# Mutating a nanobody against an ArsR family regulator

The target is an ArsR family transcriptional regulator from Alphaproteobacteria.

Target sequence: MIWPVRQVATEKRRLEVLRYLASVGGYEANASLIKEHLRYVGVPTSGDELDACLMWLADFDLVIPRRFVYSANAGQSSELIVRVTETGRDVAQGYQAVPGIMQPDP

Starting nanobody, numbered sequentially along its chain: QVQLQESGGGLVQPGGSLRLSCAASGFTFSSTNFRWYRQAPGEEREFVAFIWKSGGWTNYADSVKGRFTISRDNGKNTLYLQMNSLKPEDTAVYFCVAVIRPGVLSWGQGTQVTVSS

In silico complex, binder last:
């Protein structure tokens, strides 16, 4: 079966977000670090593509996003912090399959 | 029994404002992600806005960004869409959408918004 390149990238993006978050201490990272990791593993991702991916993952209870507000020179700024859930870690490790997410190799 | 009831639609002139409401029952509102979708005649349903269960993250379609605001009142089990600077292309049926279980969406009946010249 030959998959369209965009669909393969979408499903790989979802997997690689979960795998990254599962690999970092505390199981959470900001969206900028997630985006940089995706570029490193060959799934370059725009801001809009990352937002769509994270909304999708959140709908399946695989991630928990939260807004972190902090002070900056020009006033308050915010970052999106994303934590992987236990279910998200199981998917990243291949212990659970979810349609729409690429399965990791054995 | 899951229930989603939209209200607040109507006829408005270009440049006007409307506030849509979605009253929800039959599930735990405060632990649920919500979306607004819209569908114009002869077109596919289009994503409009998203709100995370805590209200701390929202996202919008480019076509409505800066004009529409999604919000929620967990005390009233009600989702809102504030629509400002309305344009004729915003004419559509607007649907409240809840994620009632992981990956399971429930849709309201929709409320008509008409922006006419």
């Amino acid at each position: 079966m030959i998959w369209p390149v965009r669909q393969v990238a979408t499903e790989k993006r979802r997997l690689e977000v979960l795998r990254y978050l599962a690999s970092v201490g505390g199981y959470e990272a900001n969206a900028s670090l997630i985006k940089e990791h995706l570029r490193y593993v060959g799934v370059p991702t725009s801001g809009d593509e990352l937002d769509a991916c994270l909304m999708w993952l959140a709908d399946f209870d695989l991630v928990i996003p939260r807004r972190f507000v902090y002070s900056a020179n020009a006033g308050q700024s915010s970052e999106l912090i994303v934590r992987v859930t236990e279910t998200g870690r199981d998917v990243a490790q291949g212990y659970q399959a979810v349609p729409g997410i690429m399965q990791p190799d054995p | 029994q899951v229930q989603l009831q939209e209200s607040g639609g109507g006829l408005v002139q270009p440049g006007g404002s409307l506030r849509l409401s979605c009253a929800a029952s039959g599930f735990t509102f405060s632990s649920t992600n919500f979306r607004w979708y819209r569908q114009a005649p002869g077109e596919e349903r289009e994503f409009v806005a998203f709100i995370w269960k805590s209200g701390g993250w929202t996202n919008y379609a480019d076509s409505v960004k800066g004009r529409f605001t999604i919000s929620r009142d967990n005390g009233k089990n009600t989702l809102y869409l504030q629509m400002n600077s309305l344009k004729p292309e915003d004419t559509a049926v607007y649907f409240c959408v809840a994620v009632i279980r992981p990956g399971v969406l429930s849709w309201g009946q929709g409320t008509q918004v008409t922006v006419s010249s």

Every structure and binding outcome here is a computed prediction, with no experiment behind it.

## Loop contacts from the target's Asp51 to Arg67

Is leucine in place of the binder's Gly56 worth having? Probably not: predicted binding falls far below that of the starting design, our incumbent. This CDR2 glycine only grazes the target's Arg67, and with leucine the nanobody has no reliable placement. The loop may need glycine's flexibility or lack room for a bulky group.

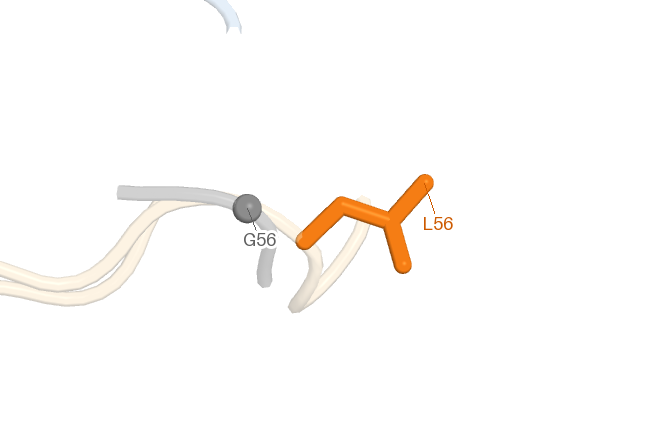
Leucine in place of Gly56, with no target residue near enough to draw; close-ups show old side chains in gray, new ones in orange and target residues in blue. Throughout, dashed lines are the polar contacts of just the one model drawn; the text follows the consensus of the predictions, so the two can differ.

With lysine in place of Asn33, is binding stronger or weaker? Much weaker, by prediction. Asn33, in CDR1, hydrogen-bonds to the target's Asp59. Lysine could in principle pair with that acid, but no dependable complex emerges, suggesting that a short side chain's fit matters more than added positive charge.

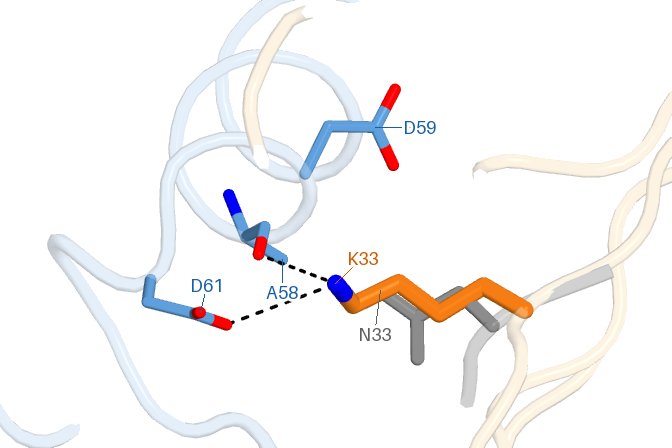
Lysine in place of Asn33, with the target's Ala58, Asp59 and Asp61.

Do lysine in place of Gly56 and histidine in place of Val99 make the nanobody bind better? No, computed binding is far worse. Val99, in CDR3, rests against the target's Asp59 in the incumbent, while this candidate's position is uncertain. Both mutations add bulk, and either could be responsible.

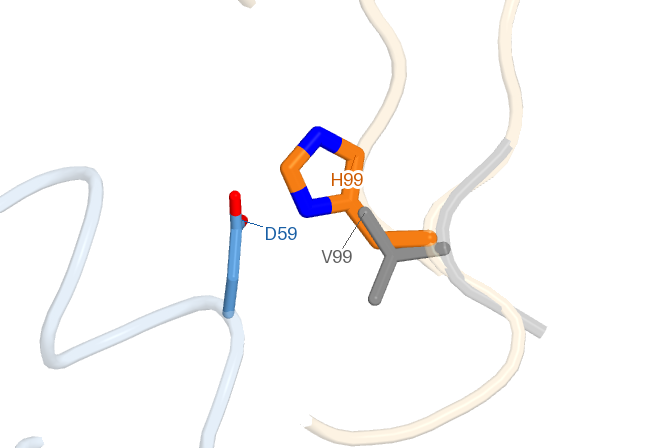
Histidine in place of Val99, overlaid on the earlier design's pose, with the target's Asp59.

Does binding survive tyrosine in place of Pro102 intact? No, it is predicted to weaken. This CDR3 proline lies against the target's Phe60 and Asp61, and the tyrosine candidate cannot be placed with confidence. Proline restricts the backbone, so it may hold the loop in a useful shape.

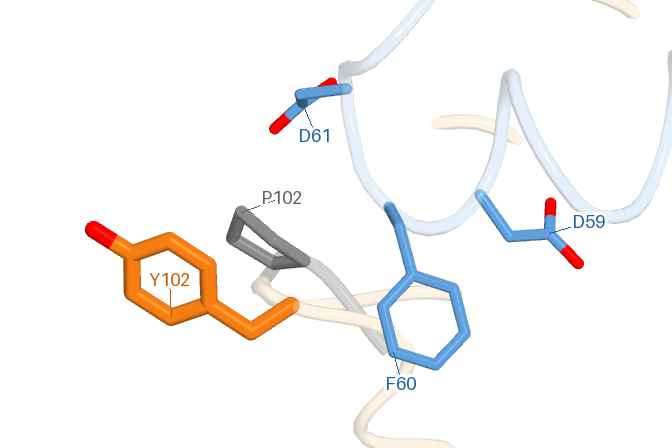
Tyrosine in place of Pro102, with the target's Asp59, Phe60 and Asp61.

Would histidine in place of the binder's Asn59 pay off? Probably not; a steep loss of binding is expected. This CDR2 asparagine nestles against Asp51 and Met55 on a target helix. With histidine the binding arrangement is unresolved, perhaps because a ring fits poorly where the smaller amide sits.

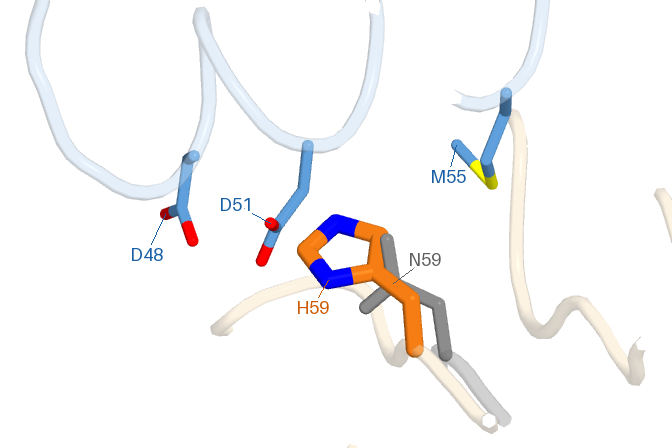
Histidine in place of the binder's Asn59, with the target's Asp48, Asp51 and Met55.

Which way does binding go with lysine in place of Gly56 and aspartate in place of Pro102? Sharply down, in the prediction, and no trustworthy pose remains. Aspartate removes proline's rigidity and could put negative charge near the target's Asp61, but its effect cannot be separated from the lysine's.

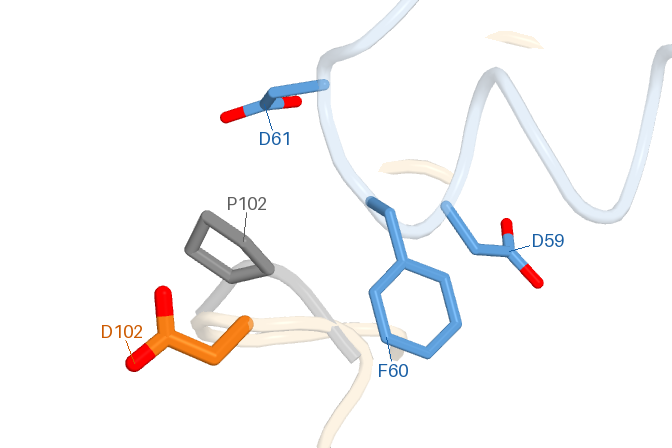
Aspartate in place of Pro102, overlaid on the earlier design's pose, with the target's Asp59, Phe60 and Asp61.

## CDR2 and the target strand around Pro65

Does leucine in place of Ser54 improve binding? No, predicted binding stays about the same. Neither side chain at this CDR2 position keeps contact with the target, so the extra hydrophobic surface apparently has nothing to cover.

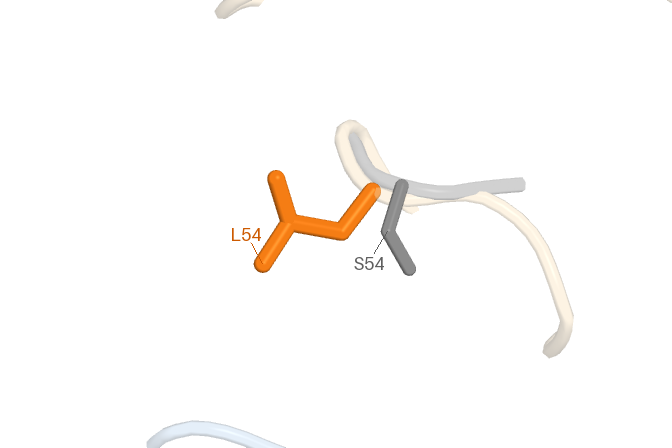
Leucine in place of Ser54, with no target residue close enough to show.

Does binding hold up with tyrosine in place of Trp52 and threonine in place of Gly55? Yes, and it is predicted to improve greatly, making this candidate the incumbent. Tyrosine keeps tryptophan's packing against the target's Ala58, Ile64 and Pro65 but loses its hydrogen bond to the Pro65 backbone. Threonine now makes a bond to that backbone and leans on the target's Arg66, where glycine had no lasting contact.

The binder's Asn33 also gains a hydrogen bond to the target's Ala58 backbone. The two CDR2 mutations may share the work better than one tryptophan does, though neither can be credited alone.

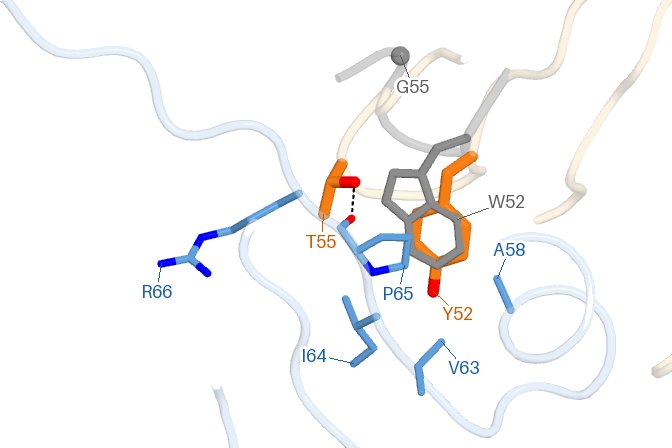
Tyrosine in place of Trp52 and threonine in place of Gly55, with the target's Ala58, Val63, Ile64, Pro65 and Arg66.

Is aspartate in place of Gly56 worthwhile? Not for binding, where no real change is expected. Neither residue steadily touches the target in this version of the loop. Glycine is therefore not indispensable here, although the contrast with leucine could reflect either the side chain or the altered neighbors.

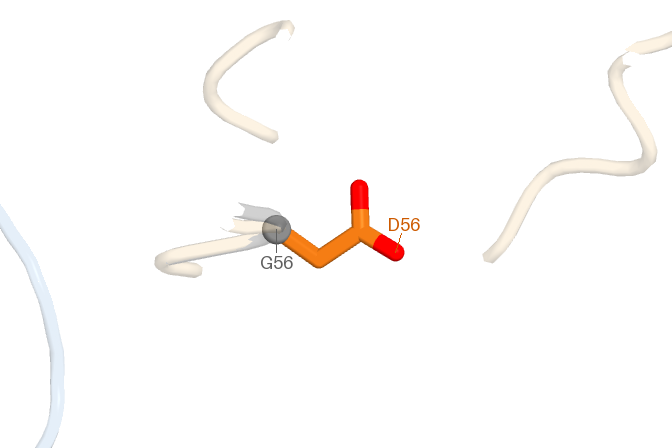
Aspartate in place of Gly56, with no target residue within drawing range.

Stronger or weaker with histidine in place of Tyr52? Stronger, by prediction, and this candidate becomes the incumbent. Tyrosine touches the target's Ala58, Ile64 and Pro65, whereas histidine keeps only Pro65. The contacts do not explain the gain, though a smaller ring might sit more comfortably beside Thr55.

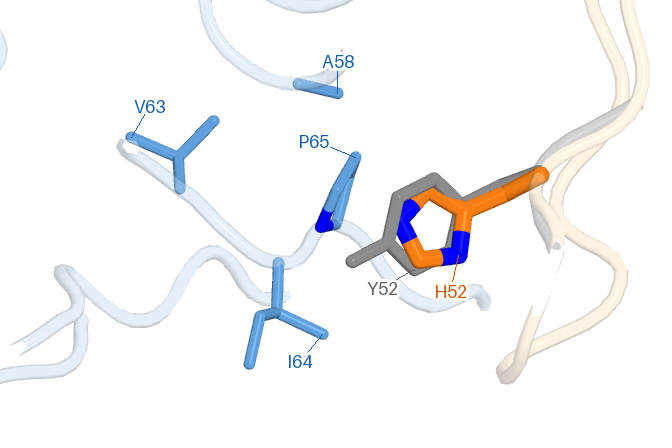
Histidine in place of Tyr52, with the target's Ala58, Val63, Ile64 and Pro65.

## The target helix bearing Met55 and Asp59

Does glutamate in place of Asn33 help the nanobody bind? No, modelled binding is far worse. A hydrogen bond to the target's Asp59 gives way to two negative charges close together, which likely repel. A contact gained between the binder's Pro102 and the target's Asp61 does not compensate.

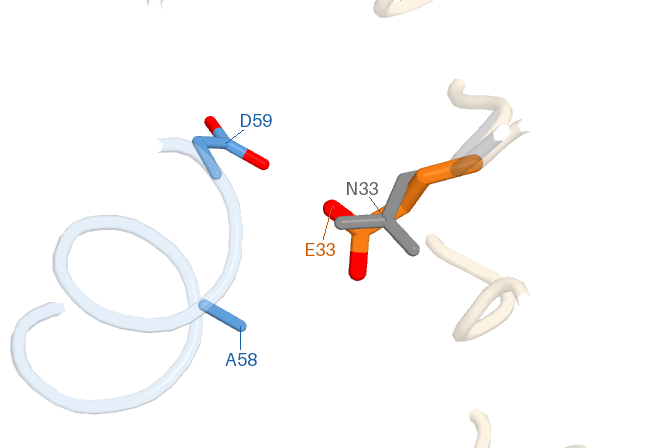
Glutamate in place of Asn33, with the target's Ala58 and Asp59.

Does binding withstand asparagine in place of Val99? Yes, it is predicted to improve, and the mutation joins the incumbent. Both residues pack against the target's Asp59, and no new hydrogen bond appears. A polar amide is plausibly a better neighbor for a charged carboxylate than valine's hydrocarbon.

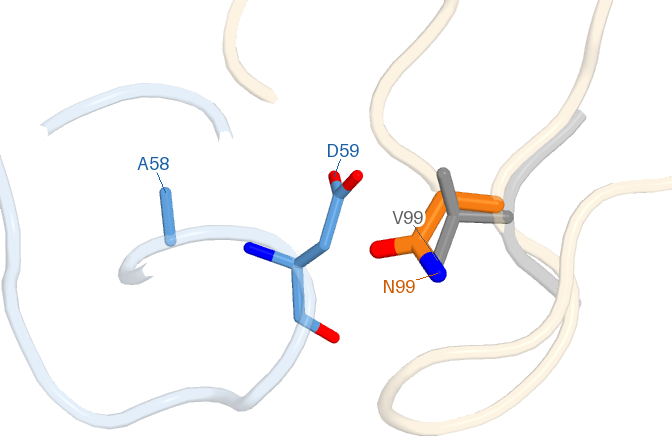
Asparagine in place of Val99, with the target's Ala58 and Asp59.

Is there anything to gain from tyrosine in place of Arg101? Not in predicted binding, which holds about level. Both side chains at this CDR3 position merely brush the target's Asp59, so arginine's charge seems to contribute little despite the acidic surface.

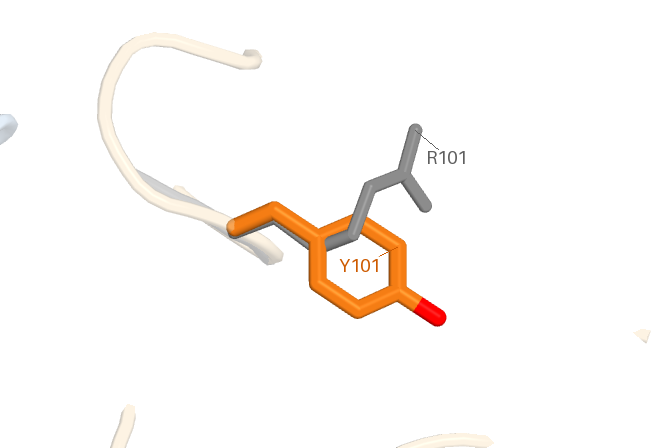
Tyrosine in place of Arg101, with no target residue near enough to appear.

Does proline in place of Phe50 leave binding stronger or weaker? Much weaker, according to the prediction. Proline still touches the target's Met55, as this CDR2 phenylalanine does, but the surroundings rearrange. The binder's Asn33 and Arg35 come against Met55, and its Phe47 meets the target's Asp51.

Meanwhile, Asn33 loses its bond to the target's Ala58 backbone, Thr55 stops packing on Pro65, and the binder's Asn59 leaves Met55. Removing the large ring probably shifts the whole fit, and proline may also distort the nanobody's strand.

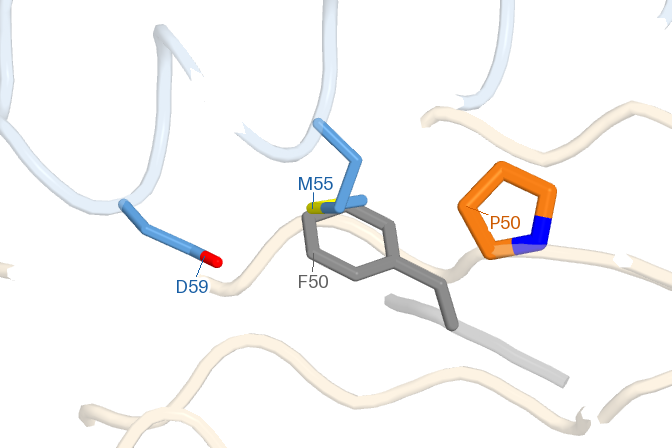
Proline in place of Phe50, with the target's Met55 and Asp59.

Do threonine in place of Phe50 and leucine in place of Pro102 tighten binding? No, it is predicted to drop heavily. The incumbent uses these positions to touch the target's Met55 and Phe60, and the candidate finds no convincing pose. Both positions look sensitive in single mutations, but the blame here cannot be divided.

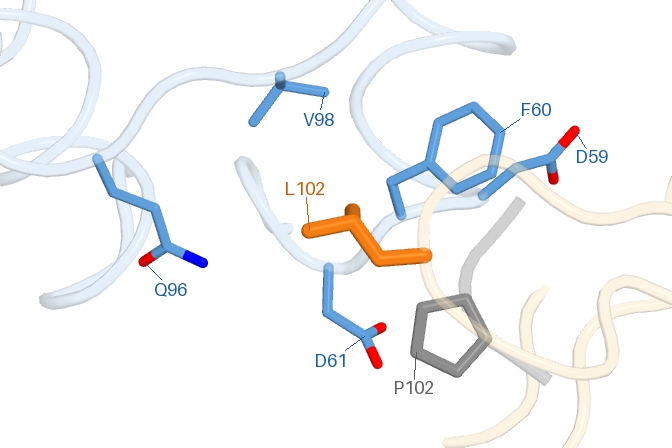
Leucine in place of Pro102, with the target's Asp59, Phe60, Asp61, Gln96 and Val98.

## Hydrogen bonds at the target's Ala58 and Asp59

Does binding come through tyrosine in place of Leu105 intact? Yes, it is expected to stay about the same. Leucine, in CDR3, scarcely reaches the target's Asp59, while tyrosine packs against it and forms a hydrogen bond. However, the binder's Gly103 loses its backbone bond to that residue, so the gain and loss may cancel.

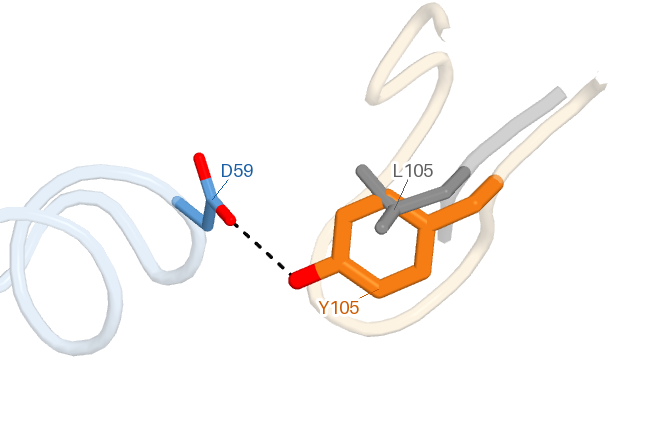
Tyrosine in place of Leu105, with the target's Asp59.

Is histidine in place of Asn33 a good trade? Probably not; binding is predicted to fall. Asparagine hydrogen-bonds to both the target's Ala58 backbone and Asp59. Histidine keeps the first bond and packs on Ala58 but loses the second. Together with lysine and glutamate, it suggests that this spot suits a small, neutral amide.

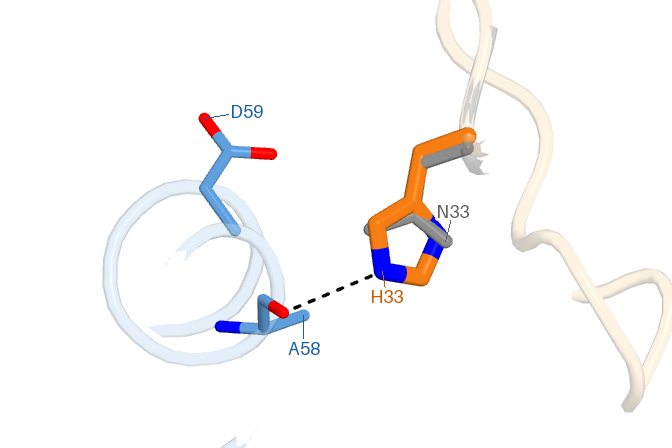
Histidine in place of Asn33, with the target's Ala58 and Asp59.

Is binding stronger or weaker with isoleucine in place of Gly103? Weaker, as computed. Glycine in CDR3 forms a backbone-to-backbone hydrogen bond with the target's Asp59, which isoleucine exchanges for packing on Phe60. The binder's Asn99 gains a bond to Asp59, but Asn33 loses its bond to the Ala58 backbone. A branched side chain may keep the loop from approaching as glycine does.

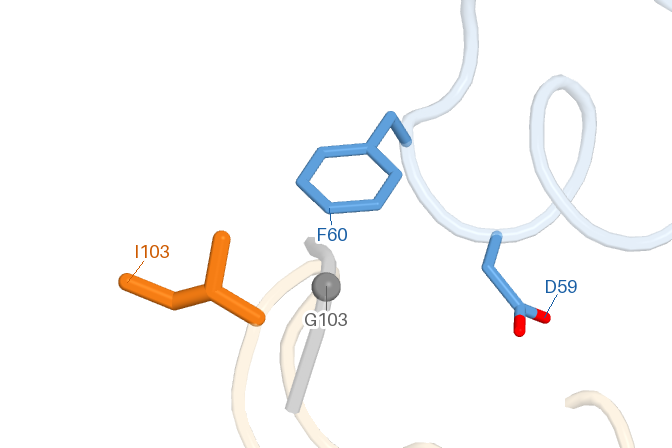
Isoleucine in place of Gly103, with the target's Asp59 and Phe60.

## What this target wants

The best design carries histidine in place of Trp52, threonine in place of Gly55 and asparagine in place of Val99. Its modelled interface is confident, and its predicted binding is far better than the starting nanobody's.

Final sequence: QVQLQESGGGLVQPGGSLRLSCAASGFTFSSTNFRWYRQAPGEEREFVAFIHKSTGWTNYADSVKGRFTISRDNGKNTLYLQMNSLKPEDTAVYFCVANIRPGVLSWGQGTQVTVSS

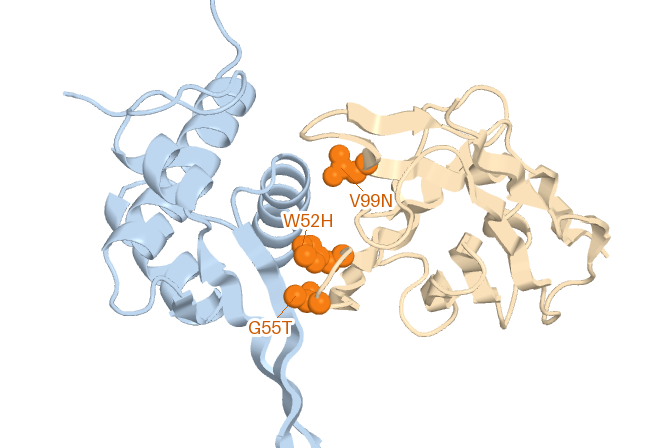
The final complex, with the target in pale blue, the binder in pale orange and side chains that differ from the start as orange spheres.

Around the target's Asp59, the predictions favor compact polar partners, Asn33 and Asn99, alongside a salt bridge from Arg35 and a backbone bond from Gly103. Next door, they favor keeping Pro102 against the target's Phe60.

At the target's Met55, they favor Phe50's aromatic ring and the binder's small Asn59, with Phe47 and Trp57 completing the packing. At the target's Pro65 and Arg66, the preferred pairing is a modest ring, His52, with a hydrogen-bonding Thr55. The binder's Lys53 also forms a salt bridge with the target's Asp61, though, like Arg35, Phe47 and Trp57, it is never tested by mutation.

The predictions argue against charge or a ring at binder position 33, against giving up Phe50 or Pro102, and against added bulk at 59 or 103. Large side chains at 56 look risky, at least in the starting loop. Positions 54, 101 and 105 tolerate the mutations tried without a predicted gain, and a new contact is best weighed against the ones it displaces.